Client: Which surface of the target does this antibody Fv cover?

Consultant: It covers a patch of Streptomyces XoxI where loops, strands and a helical stretch meet, mixing hydrophobic and acidic side chains. Every structure and binding verdict here comes from computation rather than experiment.

Client: The target sequence is: MATTTASLDLPQDPDRVWQLIGGFGSLPDWLPYIPESELSEGGRVRRLTNQDGSVIIERLQAFDHDARSYSYAIEQAPFPVTGYLSTLRVHAVPGSPHASRVEWSGTFTPAGVGDAEAEDLFHGIYTDGLAALEKTMGA

The starting antibody is: VH: QVQLQESGAGLVKPSETLSLTCGVAGGSLHWATFSWIRQPPGKGLEWIGEILGARIKKYNPSLKSRVTISVDTSKSQFSLKLSSVTAADTAVYYCARMGSMNPDDKWFEYWGQGTLVTVSS VL: DIQMTQSPSILSASVGDRVTITCRASQSISNYLAWYQQKPGKAPTLVIYDASTLQSGVPSRFSGTESGTEFTLTISSLQPDDFATYYCQQYYDTTWTFGQGTKLEIK

Predicted structure:
Amino acid sequence: MATTTASLDLPQDPDRVWQLIGGFGSLPDWLPYIPESELSEGGRVRRLTNQDGSVIIERLQAFDHDARSYSYAIEQAPFPVTGYLSTLRVHAVPGSPHASRVEWSGTFTPAGVGDAEAEDLFHGIYTDGLAALEKTMGA
Amino acid sequence: QVQLQESGAGLVKPSETLSLTCGVAGGSLHWATFSWIRQPPGKGLEWIGEILGARIKKYNPSLKSRVTISVDTSKSQFSLKLSSVTAADTAVYYCARMGSMNPDDKWFEYWGQGTLVTVSS
Amino acid sequence: DIQMTQSPSILSASVGDRVTITCRASQSISNYLAWYQQKPGKAPTLVIYDASTLQSGVPSRFSGTESGTEFTLTISSLQPDDFATYYCQQYYDTTWTFGQGTKLEIK
């Protein structure tokens, strides 16, 4: 079992950020390298199509609007892991009502690669995604 | 579509390090697998190594002790270093994008034009 | 490593001929085989992947088949543009290997 977390502080209030990223189908709105997301099964499954034609299918595991978080699992992806569970969450910053901390974390079992390699892969995906979010929100 | 362009010094002295860069246009380093392949003059092709998702590297065991592949995502580039070169490392070096990130899609779909590197005193 | 052995090494043929190039794997590789065409002074280009699937833009006179560990590239009616060296490549194992090449010379 390997794990990784990336975070980003933003100068926007948590509800503003959550409005953009809190929809399970909203990845194309803030991640330019995911051009397509198609929802199925009543919005509980998202099918992401990468530019190279590879497909990622993810299932919503938990959604909590009041906590501004959701968790999801991979059903199909070209990554060298199993048991993938990820959480995206928007935190309020105490004493700073116009600031947020966005946290993107994952737990997974590496398959055919070492723990450090798998952690680095997803940490890179999360940090690149959070950098794209920062640019979208007010760059 | 994806366009690939190799660059680097065309002449390298024995025992030094061969260093090449592949520029990637029209595609993502993060959501693809890229490789380096070489071809000695008048000979066949040899896979050197690959990088998946700008992070996970795999090298041909015959070259592994001398090979480093690295990435500069801000410049949309990935690079090859091959240390301790000899005349046997003289070849045309290609970068390529593989079929997809799927583990079964390890063909070389798009190729750069290649660059000749000569190892000579 | 899985060895890929191509035959023949050199093939001479005339425009309009049906030509066949063979690649044999040293073990079972399922359908994880690609074919490349390389013209003099140029990079290889993908012709076929997954043993029999034509890459987009490749003329339909090219086809691939497999039987056991033997893979065949066929050009049904040879054109002048088909003069090239052809390579097979396997991607079944953890190290991707190529055949030694077949030079197709047009008489």
């Amino acid at each position: 079992m390997a794990t990784t977390t990336a975070s980003l502080d933003l100068p926007q209030d948590p509800d503003r950020v959550w409005q953009l990223i809190g929809g399970f189908g909203s990845l194309p709105d803030w991640l330019p390298y995911i051009p397509e997301s198609e929802l199925s099964e009543g919005g509980r499954v998202r099918r992401l199509t990468n530019q190279d034609g590879s497909v990622i299918i993810e299932r919503l595991q938990a959604f909590d609007h009041d906590a501004r978080s959701y968790s999801y699992a991979i059903e199909q992806a070209p990554f060298p892991v199993t048991g993938y569970l990820s959480t995206l969450r928007v935190h309020a910053v105490p004493g700073s009502p116009h600031a947020s901390r966005v946290e993107w974390s994952g737990t997974f079992t590496p398959a055919g690669v070492g723990d450090a390699e798998a952690e680095d892969l997803f940490h890179g995906i999360y940090t690149d995604g959070l950098a794209a979010l920062e640019k979208t929100m007010g760059a | 579509q994806v366009q690939l362009q190799e660059s680097g010094a065309g002449l390298v002295k024995p025992s030094e390090t061969l260093s090449l860069t592949c520029g990637v246009a029209g595609g993502s380093l993060h959501w693809a697998t890229f490789s380096w392949i070489r071809q000695p003059p008048g000979k066949g092709l040899e896979w050197i190594g690959e990088i998946l998702g700008a992070r996970i590297k795999k090298y041909n065991p015959s070259l592994k002790s001398r090979v480093t592949i690295s990435v500069d995502t801000s410049k949309s580039q990935f690079s090859l270093k091959l240390s301790s070169v000899t005349a046997a490392d003289t070849a045309v070096y290609y970068c390529a994008r593989m079929g997809s990130m799927n583990p079964d899609d390890k063909w070389f779909e798009y190729w750069g034009q290649g660059t000749l590197v000569t190892v000579s005193s | 490593d899985i060895q890929m052995t191509q035959s023949p090494s050199i093939l001479s043929a005339s425009v309009g001929d049906r030509v066949t190039i063979t690649c044999r794997a040293s073990q079972s590789i399922s359908n994880y085989l690609a074919w490349y065409q390389q013209k003099p002074g140029k990079a290889p280009t993908l012709v076929i992947y997954d043993a029999s699937t034509l890459q987009s833009g490749v003329p339909s006179r090219f086809s691939g088949t497999e039987s056991g560990t033997e893979f065949t590239l066929t050009i049904s009616s040879l054109q002048p543009d088909d003069f090239a060296t052809y390579y097979c490549q396997q991607y079944y194992d953890t190290t991707w290997t190529f055949g030694q090449g077949t030079k197709l010379e047009i008489k």

Binder residues carry HC for heavy chain or LC for light chain, and unprefixed residues are the target's. Numbering is sequential along each chain. How does the first trial, HC I56->Q + HC M101->K, compare with the start?

Consultant: Predicted binding is far weaker. In the baseline, meaning the best design so far, HC I56 in CDR-H2 grazes target P80, V113, E117 and L121. HC M101 in CDR-H3 rests on P78 and F79 and makes a backbone hydrogen bond to D52. The variant has no reliable pose. Polar groups may suit these largely hydrophobic spots poorly, but neither replacement is isolated.

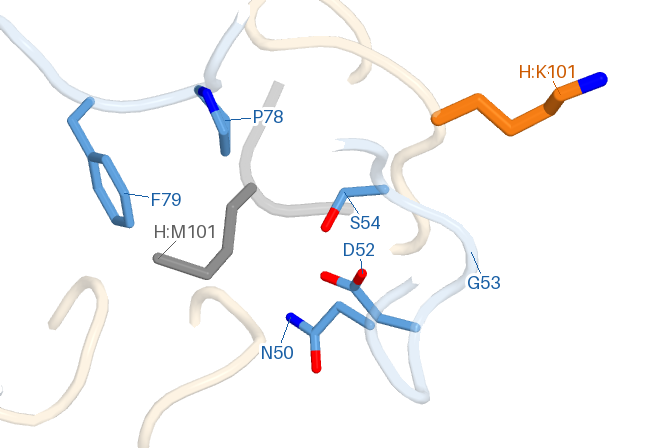
HC M101->K is laid onto the earlier pose near target D52, P78 and F79, with the old side chain gray, the new one orange and target residues blue. Dashes in these pictures mark polar contacts in a single prediction; the text goes by what most predictions agree on, which may be fewer bonds.

Client: What about HC G53->F in CDR-H2?

Consultant: It is predicted to impair binding. The glycine just brushes target L121, and with phenylalanine the antibody cannot be placed confidently. The loop may need glycine's small size or backbone freedom.

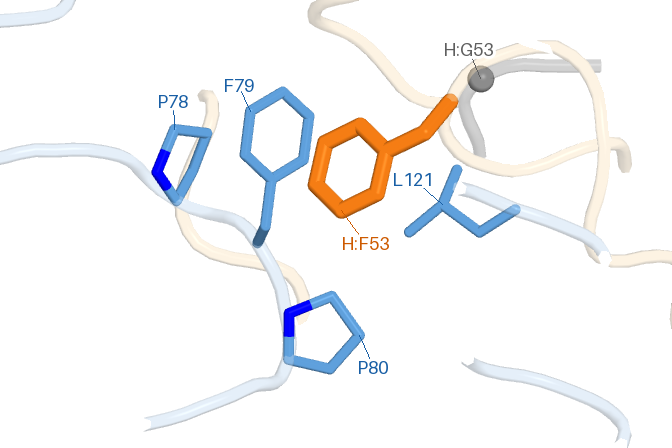
HC G53->F is shown with target P78, F79, P80 and L121.

Client: And HC W31->N + HC M101->L?

Consultant: That pair is predicted to bind far worse. HC W31 in CDR-H1 lies against target Y33, I34, N50, I56, F79 and I125. Small, polar asparagine probably cannot fill that mostly hydrophobic site, though the leucine may also matter and the new contacts are uncertain.

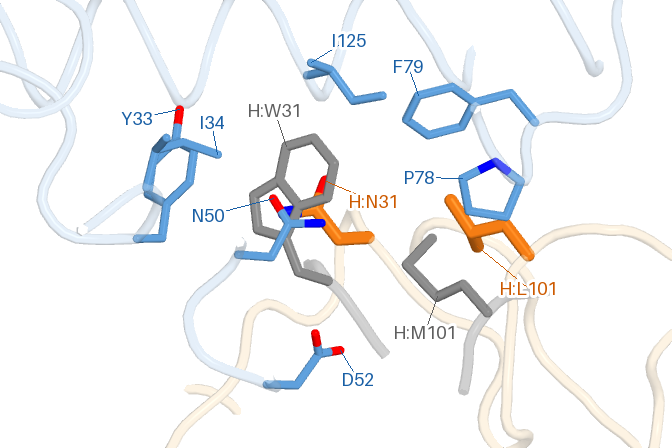
HC W31->N + HC M101->L appears among target Y33, I34, P78, F79 and I125.

Client: How does HC R55->L + HC M101->I fare?

Consultant: The calculation strongly disfavors it. HC R55 in CDR-H2 runs along target helix residues D120, L121 and G124 and forms a salt bridge with D128. Leucine cannot pair with that charge, and branched isoleucine may fit differently from methionine. No dependable pose emerges, and either could be responsible.

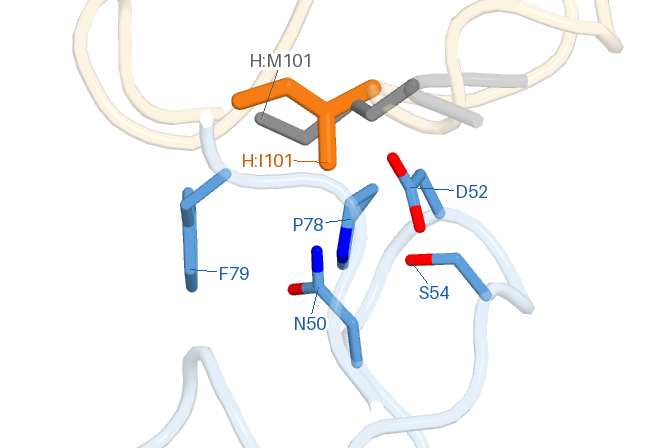
HC M101->I is shown near target D52, P78 and F79.

Client: What does HC G27->D do in CDR-H1?

Consultant: Predicted binding is about the same, so the baseline stays. Glycine skims target Q51, whereas aspartate sits against D52, bringing like charges together. HC W31 also loses N50, and HC M101 loses P78. The added contact may offset those costs.

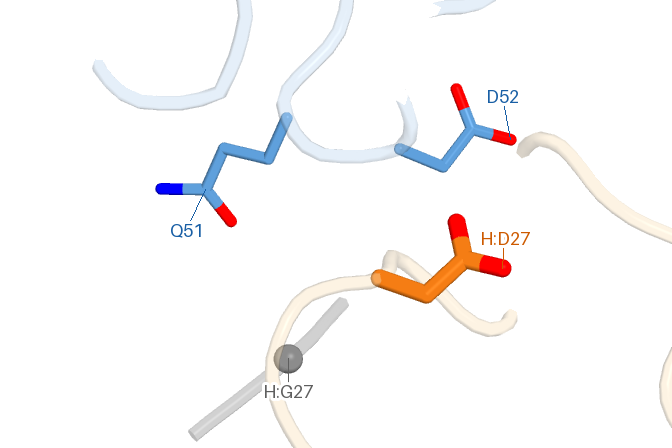
HC G27->D is drawn beside target Q51 and D52.

Client: And HC S28->G + HC R55->Y?

Consultant: This variant is predicted to bind far more weakly. HC S28 in CDR-H1 only brushes target Q51, while HC R55 supplies the D128 salt bridge. Losing that charge is a plausible cause, but glycine could also loosen its loop, and there is no trustworthy pose to inspect.

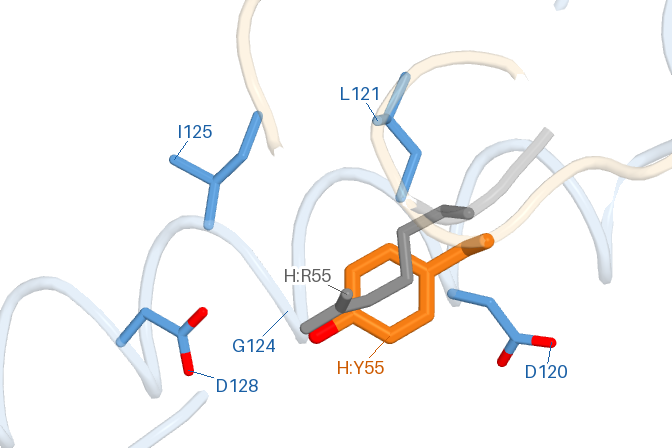
HC R55->Y appears with target D120, L121, G124 and D128.

Client: What happens with HC G53->A?

Consultant: Predicted binding is weaker. Glycine's light touch on target L121 again gives way to an uncertain placement. Since both a methyl group and a ring are disfavored, I infer that this position needs glycine's compactness or flexibility.

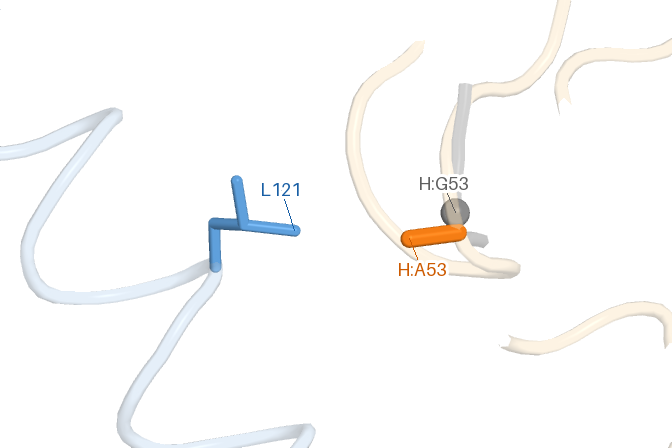
HC G53->A is shown next to target L121.

Client: How about HC N102->D in CDR-H3?

Consultant: It leaves predicted binding essentially unchanged and is not kept. Asparagine grazes target S54 and P78, and the similarly shaped aspartate grazes only P78. The charge appears to find no partner.

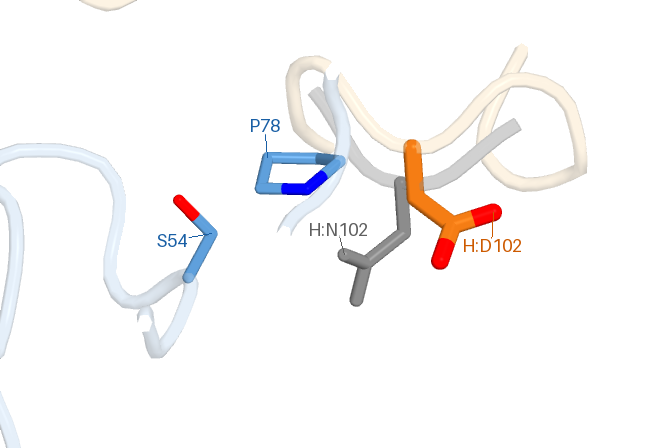
HC N102->D is drawn with target S54 and P78.

Client: And HC A32->K in CDR-H1?

Consultant: It is predicted to impair binding severely. Alanine sits at the edge of target D52, so lysine might seem to offer a salt bridge, yet the variant has no reliable pose. There may be too little room for a long side chain.

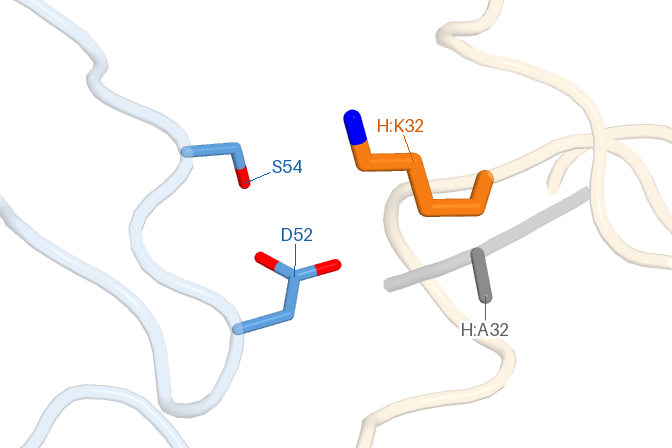
HC A32->K appears near target D52 and S54.

Client: What comes of HC N102->T?

Consultant: It is predicted to bind more tightly and becomes the baseline. Threonine lightly touches target A77 and P78 instead of S54 and P78. Elsewhere, backbone-to-backbone hydrogen bonds form from HC G26 to D52 and from HC M101 to A77. HC P103 settles on P78, while HC M101 leaves P78 and F79. Threonine's branching, which asparagine and aspartate lack at the beta carbon, may reshape the loop.

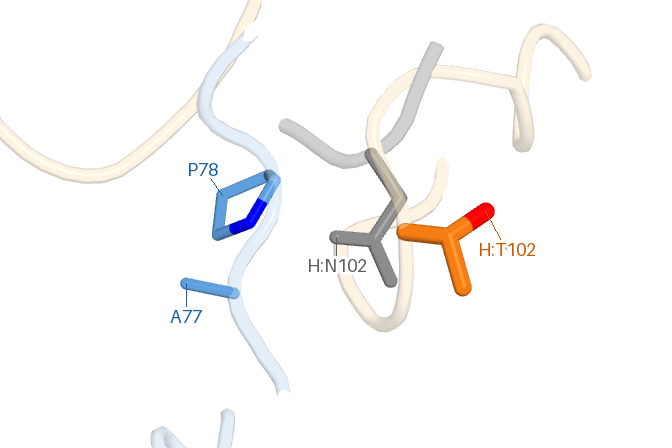
HC N102->T is shown by target A77 and P78, with the old binder laid onto the new pose.

Client: On that baseline, what about HC W31->F + HC I56->L?

Consultant: Predicted binding is stronger, and both replacements carry forward. HC F31 keeps tryptophan's contacts with target Y33, I34 and I56 and adds F79. HC L56 keeps V113 and E117 and trades L121 for P80. HC H30 also gains Y33, and HC L52 gains P78 and F79. The hydrophobic surfaces seem to mesh better, though neither replacement can take the credit alone.

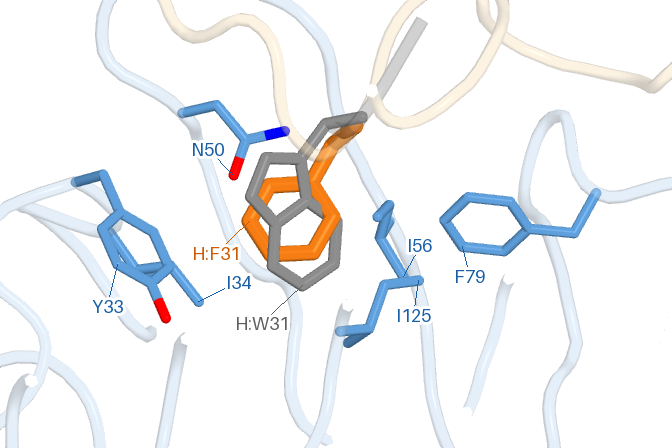
HC W31->F is drawn among target Y33, I34, I56, F79 and I125.

Client: And HC A54->L in CDR-H2?

Consultant: The calculation favors it, so it joins the baseline. Alanine has no consistent target contact, and leucine only just reaches D128. HC F31 gains I125, while HC R55 loses L121. The benefit may be indirect, since leucine's own contact explains little.

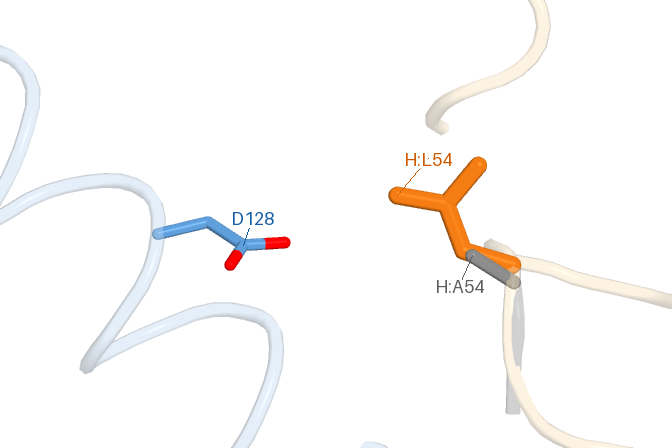
HC A54->L appears beside target D128.

Client: How does HC R55->K compare?

Consultant: It is predicted to bind worse. Arginine lies on target G124 and forms the D128 salt bridge, whereas lysine rests on L121, and HC F31 loses I125. Positive charge alone seems insufficient without arginine's reach and broad guanidinium group.

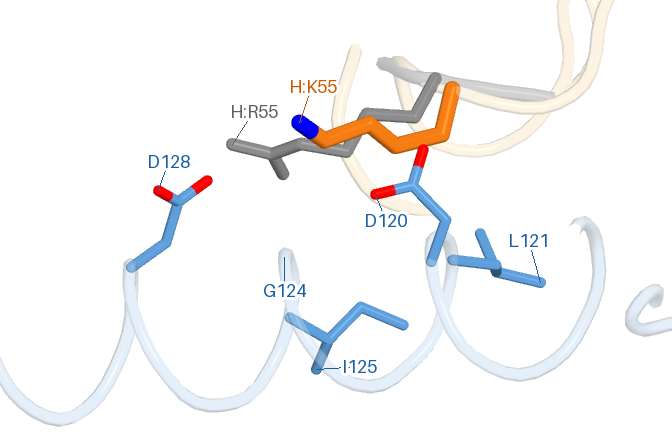
HC R55->K is shown with target L121, G124, I125 and D128.

Client: What about LC T95->P in CDR-L3?

Consultant: Predicted binding holds about level, and the baseline stands. Neither residue contacts the target consistently, which may explain the tolerance. HC F31 loses I125 here too, so that contact alone seems not to be decisive.

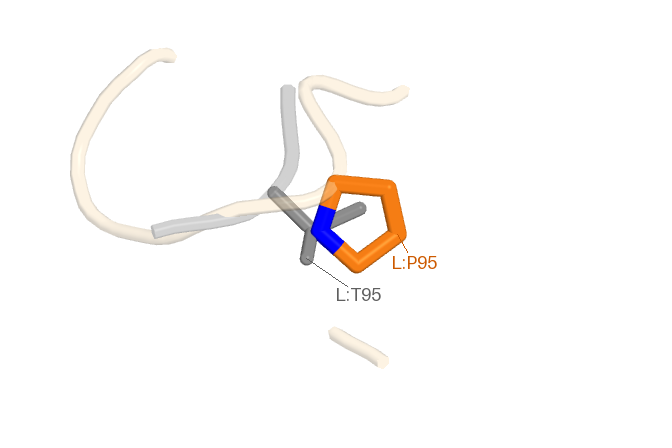
LC T95->P is shown with no target residue close enough to draw.

Client: And HC M101->Q?

Consultant: The calculation has no clear preference, so methionine stays. It lies against target Q76 and shares a backbone hydrogen bond with A77, while glutamine hydrogen-bonds to Q76 instead. One kind of contact apparently compensates for the other.

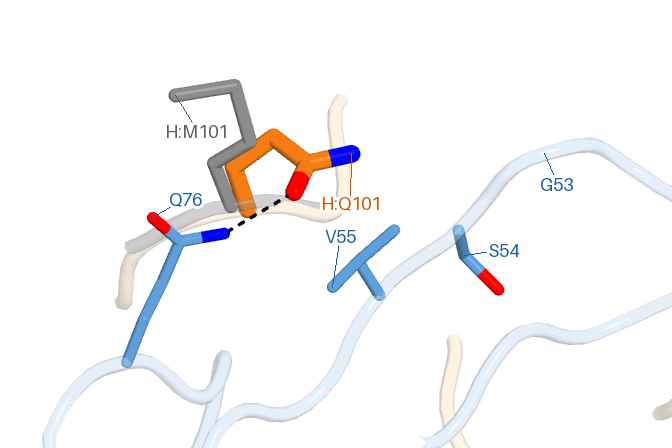
HC M101->Q appears near target S54, V55 and Q76.

Client: What does HC R55->Q do?

Consultant: Predicted binding is far weaker. Glutamine lies against target D120 and L121, giving up arginine's G124 contact and D128 salt bridge. Its larger penalty relative to lysine suggests that positive charge helps beside this acidic helix even without a direct bridge.

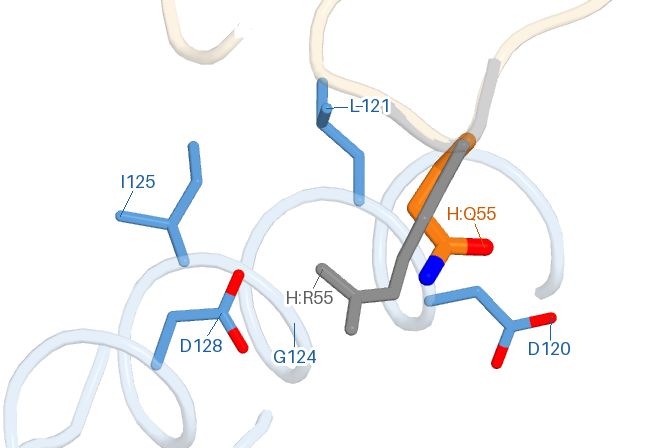
HC R55->Q is drawn with target D120, L121, G124 and D128.

Client: Which design ranks highest overall?

Consultant: The one carrying HC W31->F + HC A54->L + HC I56->L + HC N102->T. It is predicted to bind far better than the start, with a confidently modelled interface. Its sequence is: VH: QVQLQESGAGLVKPSETLSLTCGVAGGSLHFATFSWIRQPPGKGLEWIGEILGLRLKKYNPSLKSRVTISVDTSKSQFSLKLSSVTAADTAVYYCARMGSMTPDDKWFEYWGQGTLVTVSS VL: DIQMTQSPSILSASVGDRVTITCRASQSISNYLAWYQQKPGKAPTLVIYDASTLQSGVPSRFSGTESGTEFTLTISSLQPDDFATYYCQQYYDTTWTFGQGTKLEIK

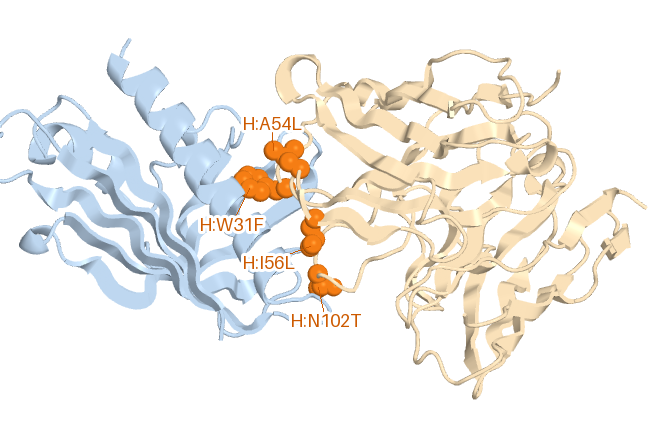
The whole final complex shows the target in pale blue, the binder in pale orange and side chains that differ from the start as orange spheres.

Client: So what does this target want from a binder?

Consultant: The predictions favor hydrophobic heavy-chain contacts supported by salt bridges. An aromatic HC F31 covers target Y33, I34, I56, F79 and I125, with HC H30 also on Y33. Nonpolar HC L52 and HC P103 cover P78 and F79, and HC L56 meets P80, V113, E117 and L121. HC R55 pairs with D128, and HC R97 with D52, though no trial varies the latter.

They also favor HC T102 and HC L54, probably for indirect effects, and accept methionine or glutamine at HC position 101. They argue against replacing HC R55, even with lysine, adding a side chain at HC G53, or putting lysine at HC A32. Polar replacements at HC positions 31 and 56 also look risky, although that evidence comes only from paired changes.